Engineer: The target is a GIY-YIG nuclease family protein from the Terrabacteria group.

Target sequence: MDQDLHGLEATNKVDWVALAHGGGYLKVGIAQTLEWDGSDRTLGLLQAKWSTCLAFAAGGELRKLYPDHAALPWKIVLSCQSEPDERTKEFVRRAAETTRQEGGDFIIERQWEAG

Starting binder sequence: NKLKKEKEIEVEAKLPKGGKEKIKKLRLKVRELSKNWLELESFPDESFLKEDFDYYEASFVFDGKKVSVVLPRNKEDFEDGKVLTQPN

Here is the predicted structure of the unmutated complex.
Amino acid sequence: MDQDLHGLEATNKVDWVALAHGGGYLKVGIAQTLEWDGSDRTLGLLQAKWSTCLAFAAGGELRKLYPDHAALPWKIVLSCQSEPDERTKEFVRRAAETTRQEGGDFIIERQWEAG
Amino acid sequence: NKLKKEKEIEVEAKLPKGGKEKIKKLRLKVRELSKNWLELESFPDESFLKEDFDYYEASFVFDGKKVSVVLPRNKEDFEDGKVLTQPN
């Protein structure tokens, strides 16, 4: 069985971590590798992936990975090629409230929007 | 006798594009950061940088093992051009 999963289907992994341009915060990335279909399956995967990233960021593993930047704020970023459906947007809005309560933020990096 | 596991490679970066895959060559410097984490520095050329995408996928061999990753766009979006990732 091939277990080389990444992106939204790899719900137990963090896809990537980077120091944001300007050095002011850490990004914890979710790569949206699936089509936005508004389905319960896709939303369930997103919820599970977000939960994994939140635990990683808020639970101290991020700071262990980047000890020189442990004092920086962090944000979970959803990287996607297309505008999400309305169910997904509502999920992200609610999840962002929870993420902010844990001391971070959850944002969509929006390639489909003009400048 | 401690050796740093580090390698420069050229990979075929698979870009997401409108239902049709696009492949671009990309030079990476790959360094083992810990048991479960790699540090990647990318050296994109103008052809790579002209593409409009949020992430790319790549597969390569590192330390004798196949590695599959999904990585953010280019180093212009990140301080120092480096990204950390958990391969398979």

Analyst: Every structure and binding outcome we discuss is a computational prediction, not a measurement.

Engineer: Take the starting binder as the template. After W37F and E79K, does it bind the target more or less avidly?

Analyst: Far less avidly, the prediction says, and no reliable complex emerges. In the template, binder W37 sits on a strand against the target's hydrophobic V14, V17, F56 and L65, while loop residue E79 hydrogen-bonds to the backbone of target L19 and G22. A smaller ring or a reversed charge could disturb these contacts, but this design cannot separate the two.

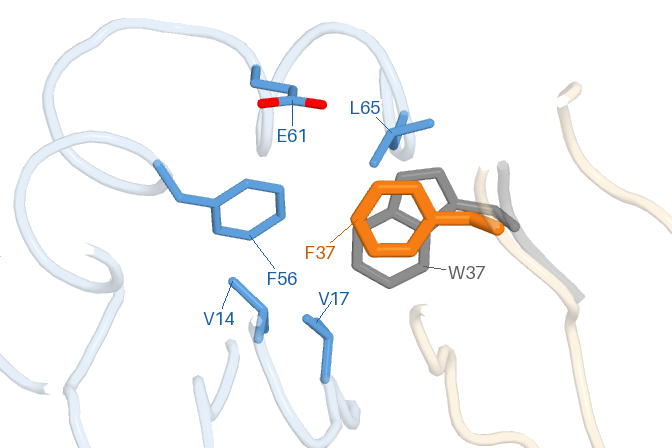
W37F beside target V14, V17, F56 and L65, with the old side chain gray, the new one orange and target residues blue. The close-ups each come from a single predicted structure, whose polar contacts are dashed; only those that persist from model to model count as bonds in the text.

Engineer: Judge the design with E57L and K66E: does binding drop?

Analyst: Yes, predicted binding drops. Binder position 57 touches target H6 as either glutamate or leucine. On the neighboring strand, K66E removes a salt bridge to target D4, and an acid is a poor partner for aspartate. That may contribute, though binder F78 also slips off target W16.

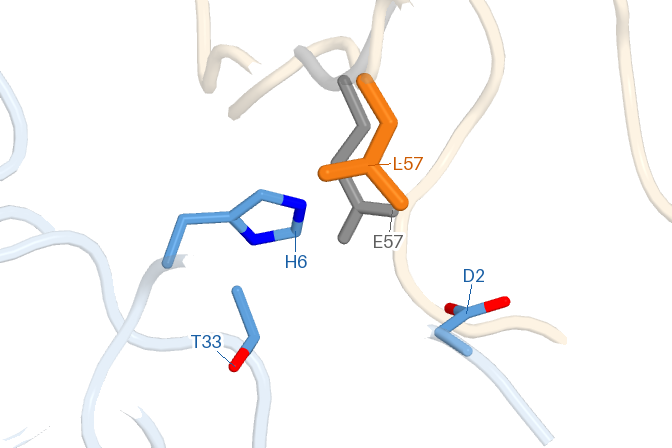
E57L with target D2, H6 and T33.

Engineer: Is binding gained or reduced with F78W and N88K?

Analyst: Reduced, as modelled. The binder's F78 lies against target W16, A18 and K27, whereas tryptophan finds no lasting contact. Its loop neighbors D77 and E79 lose their backbone hydrogen bonds to target H21 and L19, suggesting that the larger ring unsettles the loop. At the binder's tail, N88K trades target D4 for L5.

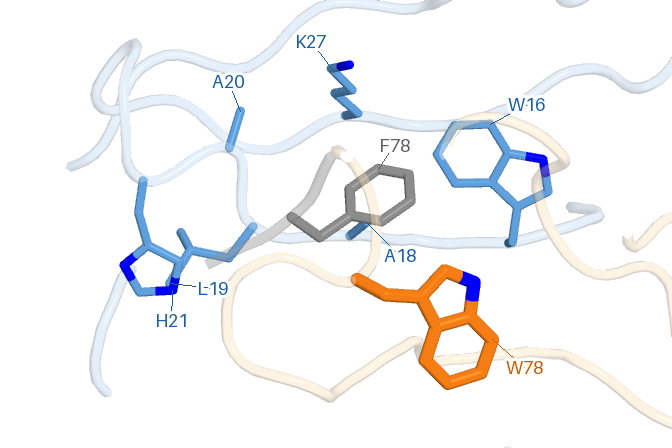
F78W with target W16, A18, H21 and K27.

Engineer: Does the design with V70I and P72A retain, exceed or fall short of the template's binding?

Analyst: It is predicted to fall far short. Both edits lie on one binder strand. Isoleucine keeps valine's contacts with target H6 and A31 but loses D15, and alanine gives up proline's contact with target W16. Proline rings fit well against aromatic faces, so that loss may matter. Binder D77 also loses its backbone bond to target H21.

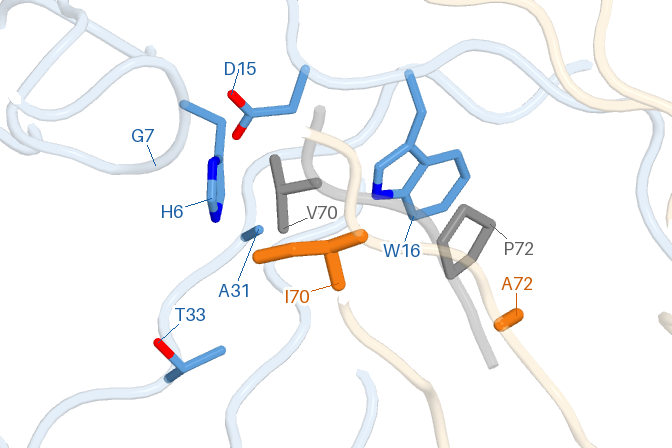
V70I and P72A with target H6, D15, W16 and A31.

Engineer: With L33M and D52K, is binding more or less avid?

Analyst: Much less avid, it seems, with no dependable binding pose predicted. In the template, the binder's strand residue L33 only grazes target L65, and loop residue D52 has no regular partner. The contacts don't explain the loss.

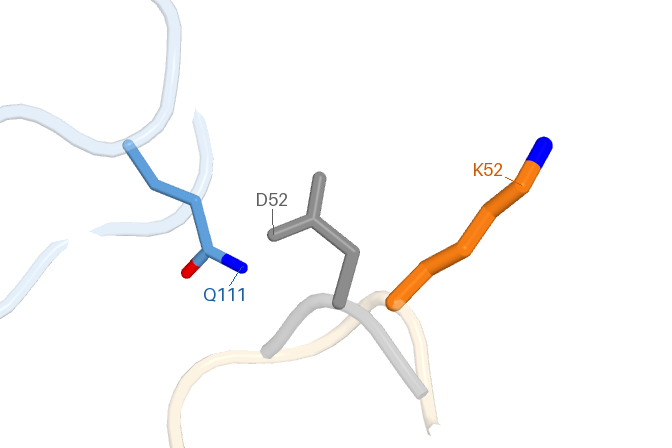
D52K, overlaid on the earlier design's pose, near target Q111.

Engineer: Consider Y55F with E76D. Does binding drop?

Analyst: No, predicted binding climbs. The binder's strand residue Y55 hydrogen-bonds to the backbone of target Q32 and touches Q32, T33 and Q81. Phenylalanine gives up Q32 but nestles among target A31, T33, S79, C80, Q81 and Q111. Dropping the hydroxyl may let the ring seat more fully. Loop position 76 just brushes target H21 either way, although its contribution isn't isolated. Both edits enter the template.

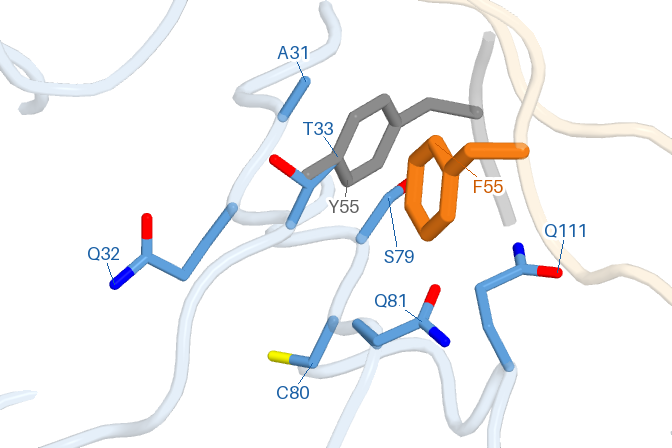
Y55F among target A31, Q32, T33, S79, C80, Q81 and Q111.

Engineer: Do E79I and K82R gain or reduce binding?

Analyst: They reduce it in the prediction. Isoleucine loses the hydrogen bonds that binder E79 makes to target L19 and G22, and binder F78 leaves target W16 and A18. R82 only skims the target around A18. A side-chain edit can cost backbone bonds, perhaps here because branched isoleucine favors a different loop shape.

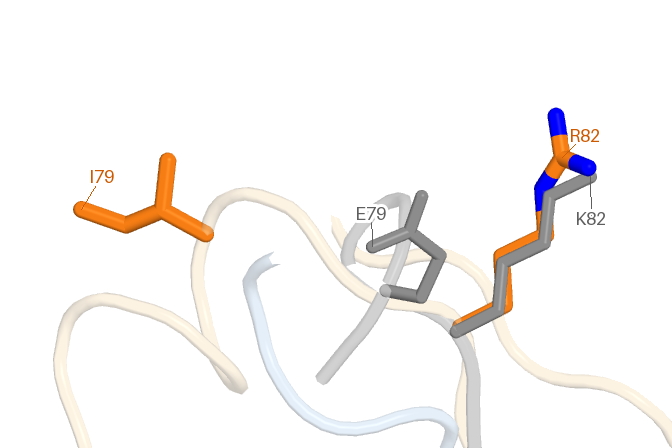
E79I and K82R, with the old binder overlaid on the new pose and no target residue near enough to draw.

Engineer: Determine whether P16S, K17V and F78K together retain, exceed or fall short of the template's binding.

Analyst: They fall far short in the model, which finds no credible pose. In the template, the binder's strand residues P16 and K17 have little or no target contact, while F78 covers target W16 and A18. Putting a charge on that nonpolar patch is a plausible cause, though the other edits may share the blame.

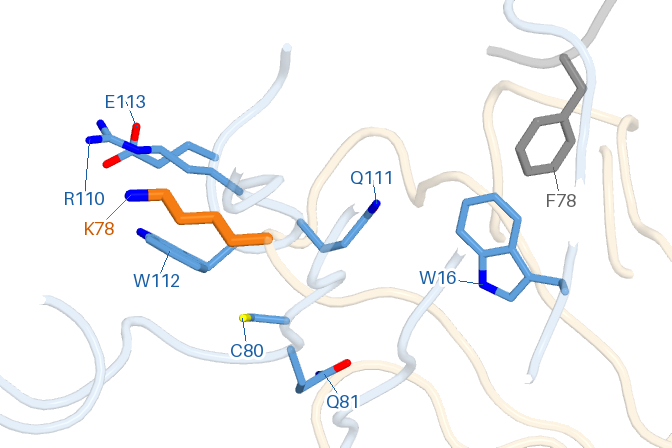
F78K, overlaid on the earlier design's pose, with target residues including W16, Q81, Q111 and W112.

Engineer: After K14E and L84M, does the binder hold on more or less avidly?

Analyst: Less avidly, by prediction. Binder position 14 has no persistent target contact in either form. On the binder's last strand, methionine keeps leucine's backbone bond to target V17 and its contacts with V17, L65 and Y66. The contacts leave this decline unexplained.

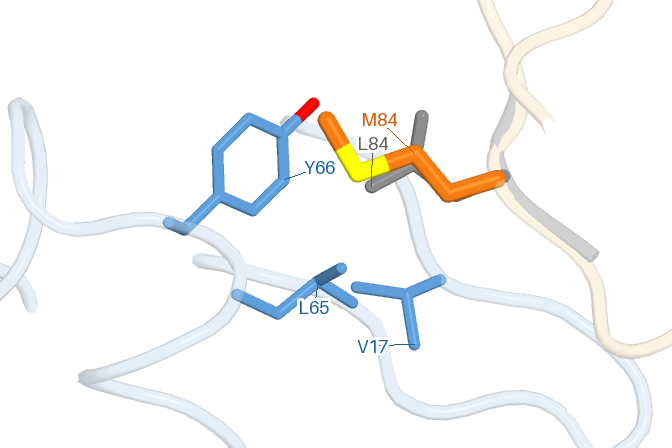
L84M against target V17, L65 and Y66.

Engineer: Judge P72V with E79R: is there a drop in binding?

Analyst: Yes, a steep computed drop. Binder V72 still meets target W16 and adds S79. Arginine, however, loses E79's hold on target L19 and G22, while binder D77 loses its backbone bond to H21 and F78 leaves W16. A new salt bridge from D77 to target K27 apparently cannot compensate. The resemblance to the E79I design points toward the loop edit.

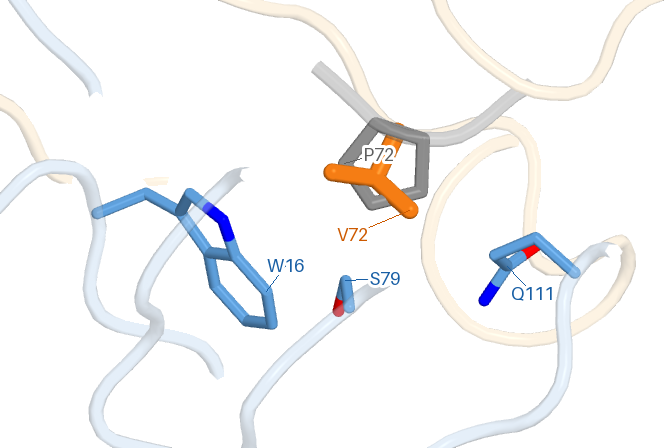
P72V with target W16, S79 and Q111.

Engineer: Is binding gained or reduced with F55W and Q86H?

Analyst: Sharply reduced, in a prediction that yields no trustworthy pose. Binder F55 already fits among target A31, T33, S79 to Q81 and Q111, so tryptophan may be too bulky. The tail residue Q86 has only glancing contact with target K13 and V14, but its edit can't be excluded.

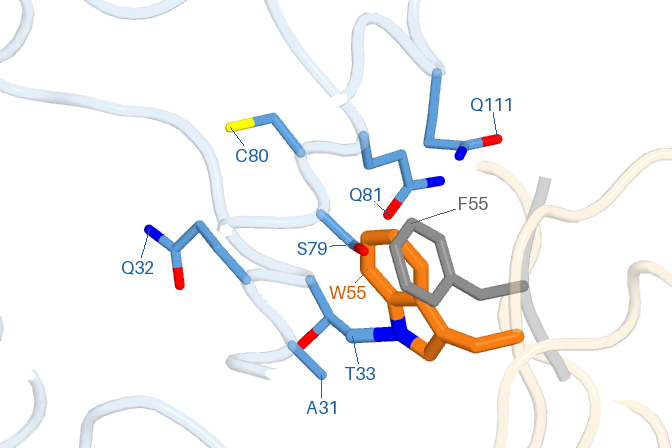
F55W among target A31, T33, S79, C80, Q81 and Q111.

Engineer: How about L71A, V83L and L84S: is the template's binding retained, exceeded or not reached?

Analyst: Predicted binding falls far short, and the binder's placement is uncertain. In the template, strand residues L71 and V83 rest on target W16, and L84 meets target V17, L65 and Y66. Alanine and serine remove much of that hydrophobic surface, which probably hurts, while V83L reshapes what is left.

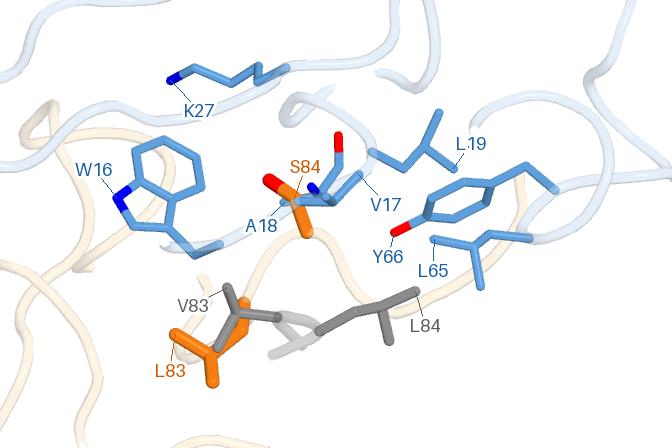
L84S and V83L, overlaid on the earlier design's pose, near target W16, V17, L65 and Y66.

Engineer: Do D77R, E79I and N88L make binding more or less avid?

Analyst: Far less avid, as computed. Binder R77 loses the backbone bond to target H21, and I79 loses the hydrogen bonds to L19 and G22, merely brushing H21. Tail position 88 moves from target L5 to K13. The loop again seems to let go when E79 is replaced, though R77 may contribute.

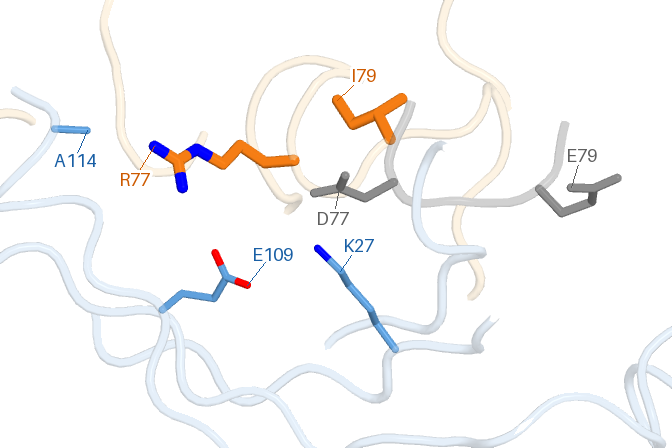
E79I and D77R, with the old binder overlaid on the new pose, near target K27, E109 and A114.

Engineer: Judge the design carrying G18K, D52P and T85V: does binding fall?

Analyst: No, it is predicted to rise. The binder's loop positions 18 and 52 have no stable target contact before or after. T85V gives up a hydrogen bond to the backbone of target D15, leaving light contact with D15 and W16. The contacts don't account for the gain. Replacing glycine and adding proline might stiffen the loops, and valine suits a strand, but that is conjecture. All three edits carry forward.

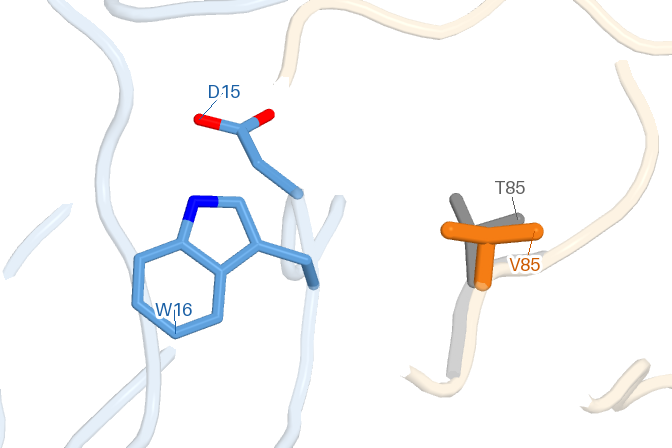
T85V beside target D15 and W16.

Engineer: With P16L and D77K, is binding gained or reduced?

Analyst: Gained, according to the model. Binder P16 hardly reaches target Q81, whereas leucine leans on target T33 and makes a backbone hydrogen bond to Q81. In the loop, binder D77 sits near target E109, acid beside acid. Lysine turns that into a salt bridge and keeps the backbone bond to H21. Either edit could help, and the template takes both.

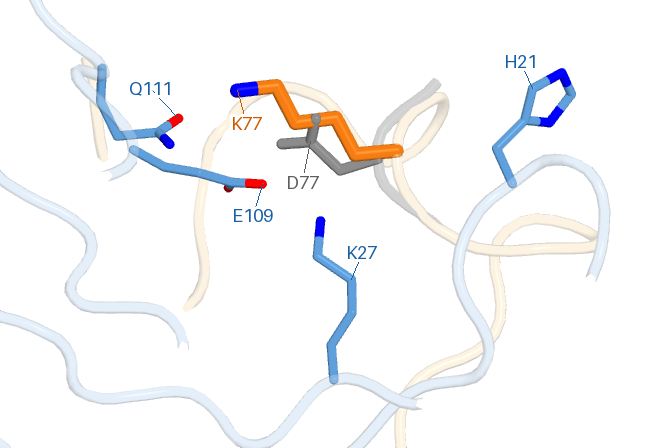
D77K with target H21, K27, E109 and Q111.

Engineer: Does a design with E57R, K77R and L84Q retain, exceed or fall short of that template's binding?

Analyst: Its predicted binding falls far short. Binder R57 keeps target H6 and gains a salt bridge to D4. But R77 loses both the E109 salt bridge and the H21 backbone bond, so positive charge alone seems insufficient there. Polar Q84 abandons target V17, L65 and Y66, backbone bond included. Those losses probably outweigh the new charge pair.

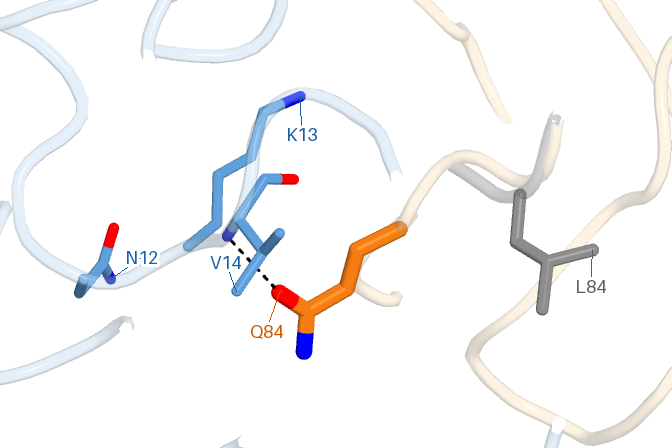
L84Q, with the old binder overlaid on the new pose, near target N12, K13 and V14.

Engineer: After L16Q, F55L and V85L, is the target bound more or less avidly?

Analyst: Much less avidly, the model suggests. Binder Q16 keeps only faint contact with target T33 and Q81. L55 no longer reaches target A31 or Q111, so it may underfill the site. L85 settles against target W16, but binder F78 leaves that residue and K77 loses its backbone bond to H21. No single edit can be blamed.

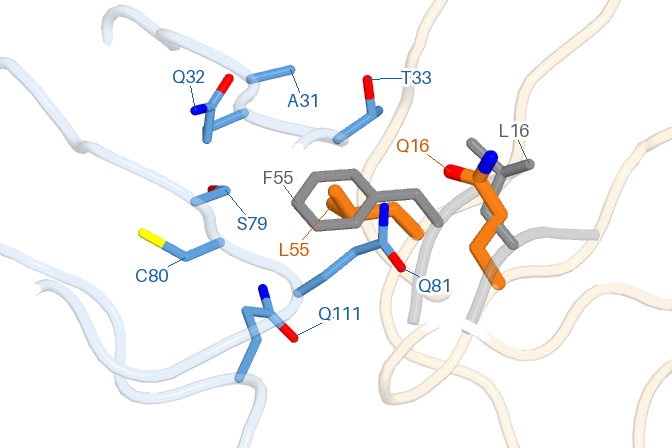
F55L and L16Q with target A31, T33, S79, C80, Q81 and Q111.

Engineer: Judge W37F with V70N: does binding drop?

Analyst: No, predicted binding holds about steady, and the template stays. Binder F37 keeps tryptophan's contacts with target V17, F56 and L65, and N70 keeps valine's with H6 and A31. This tolerance suggests that E79K was the more damaging partner when paired with W37F, although the template has since changed.

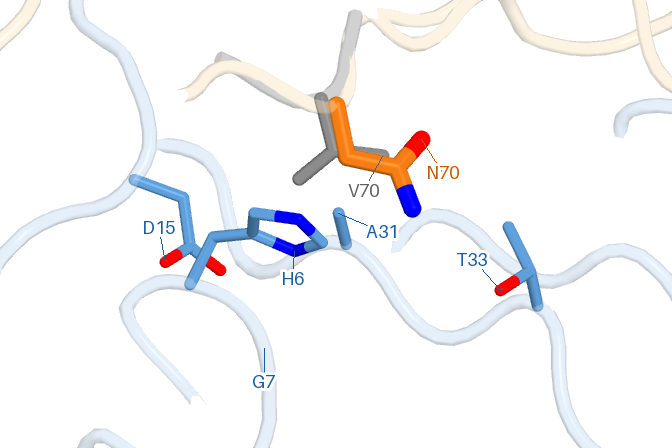
V70N with target H6, D15, A31 and T33.

Engineer: Which design is best overall?

Analyst: The one combining P16L, G18K, D52P, Y55F, E76D, D77K and T85V. It is predicted to bind far better than the starting binder, with a confidently modelled interface.

Final binder sequence: NKLKKEKEIEVEAKLLKKGKEKIKKLRLKVRELSKNWLELESFPDESFLKEPFDFYEASFVFDGKKVSVVLPRNKDKFEDGKVLVQPN

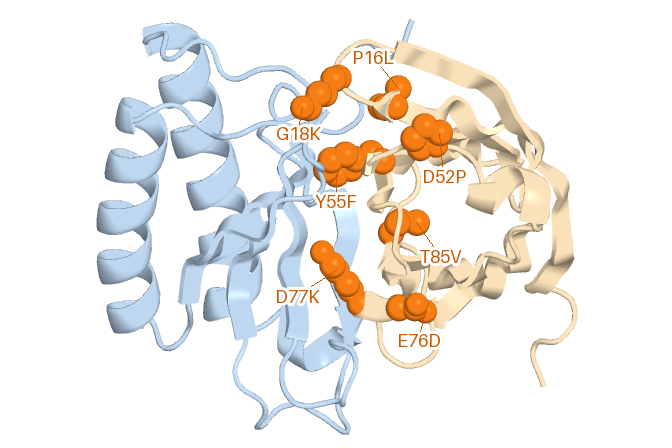
The final complex, with the target pale blue, the binder pale orange and side chains that differ from the start as orange spheres.

Engineer: What does this target want from a binder?

Analyst: The predictions favor hydrophobic cover combined with backbone hydrogen bonds. Target W16 is surrounded by binder L71, P72, F78 and V83. Binder L84 pairs with target V17 and meets L65 and Y66, beside an aromatic at position 37, where tryptophan or phenylalanine seems to serve. Phenylalanine at binder position 55 suits the site between target A31 and Q111, with leucine at 16 against target T33. In the binder's loop, they favor lysine at 77 facing target E109, and glutamate at 79 holding target L19 and G22.

They argue against replacing binder E79, putting serine or glutamine at 84, arginine at 77, tryptophan or lysine at 78, or tryptophan or leucine at 55. Because the edits come in groups, each preference is an inference, best supported where several designs agree.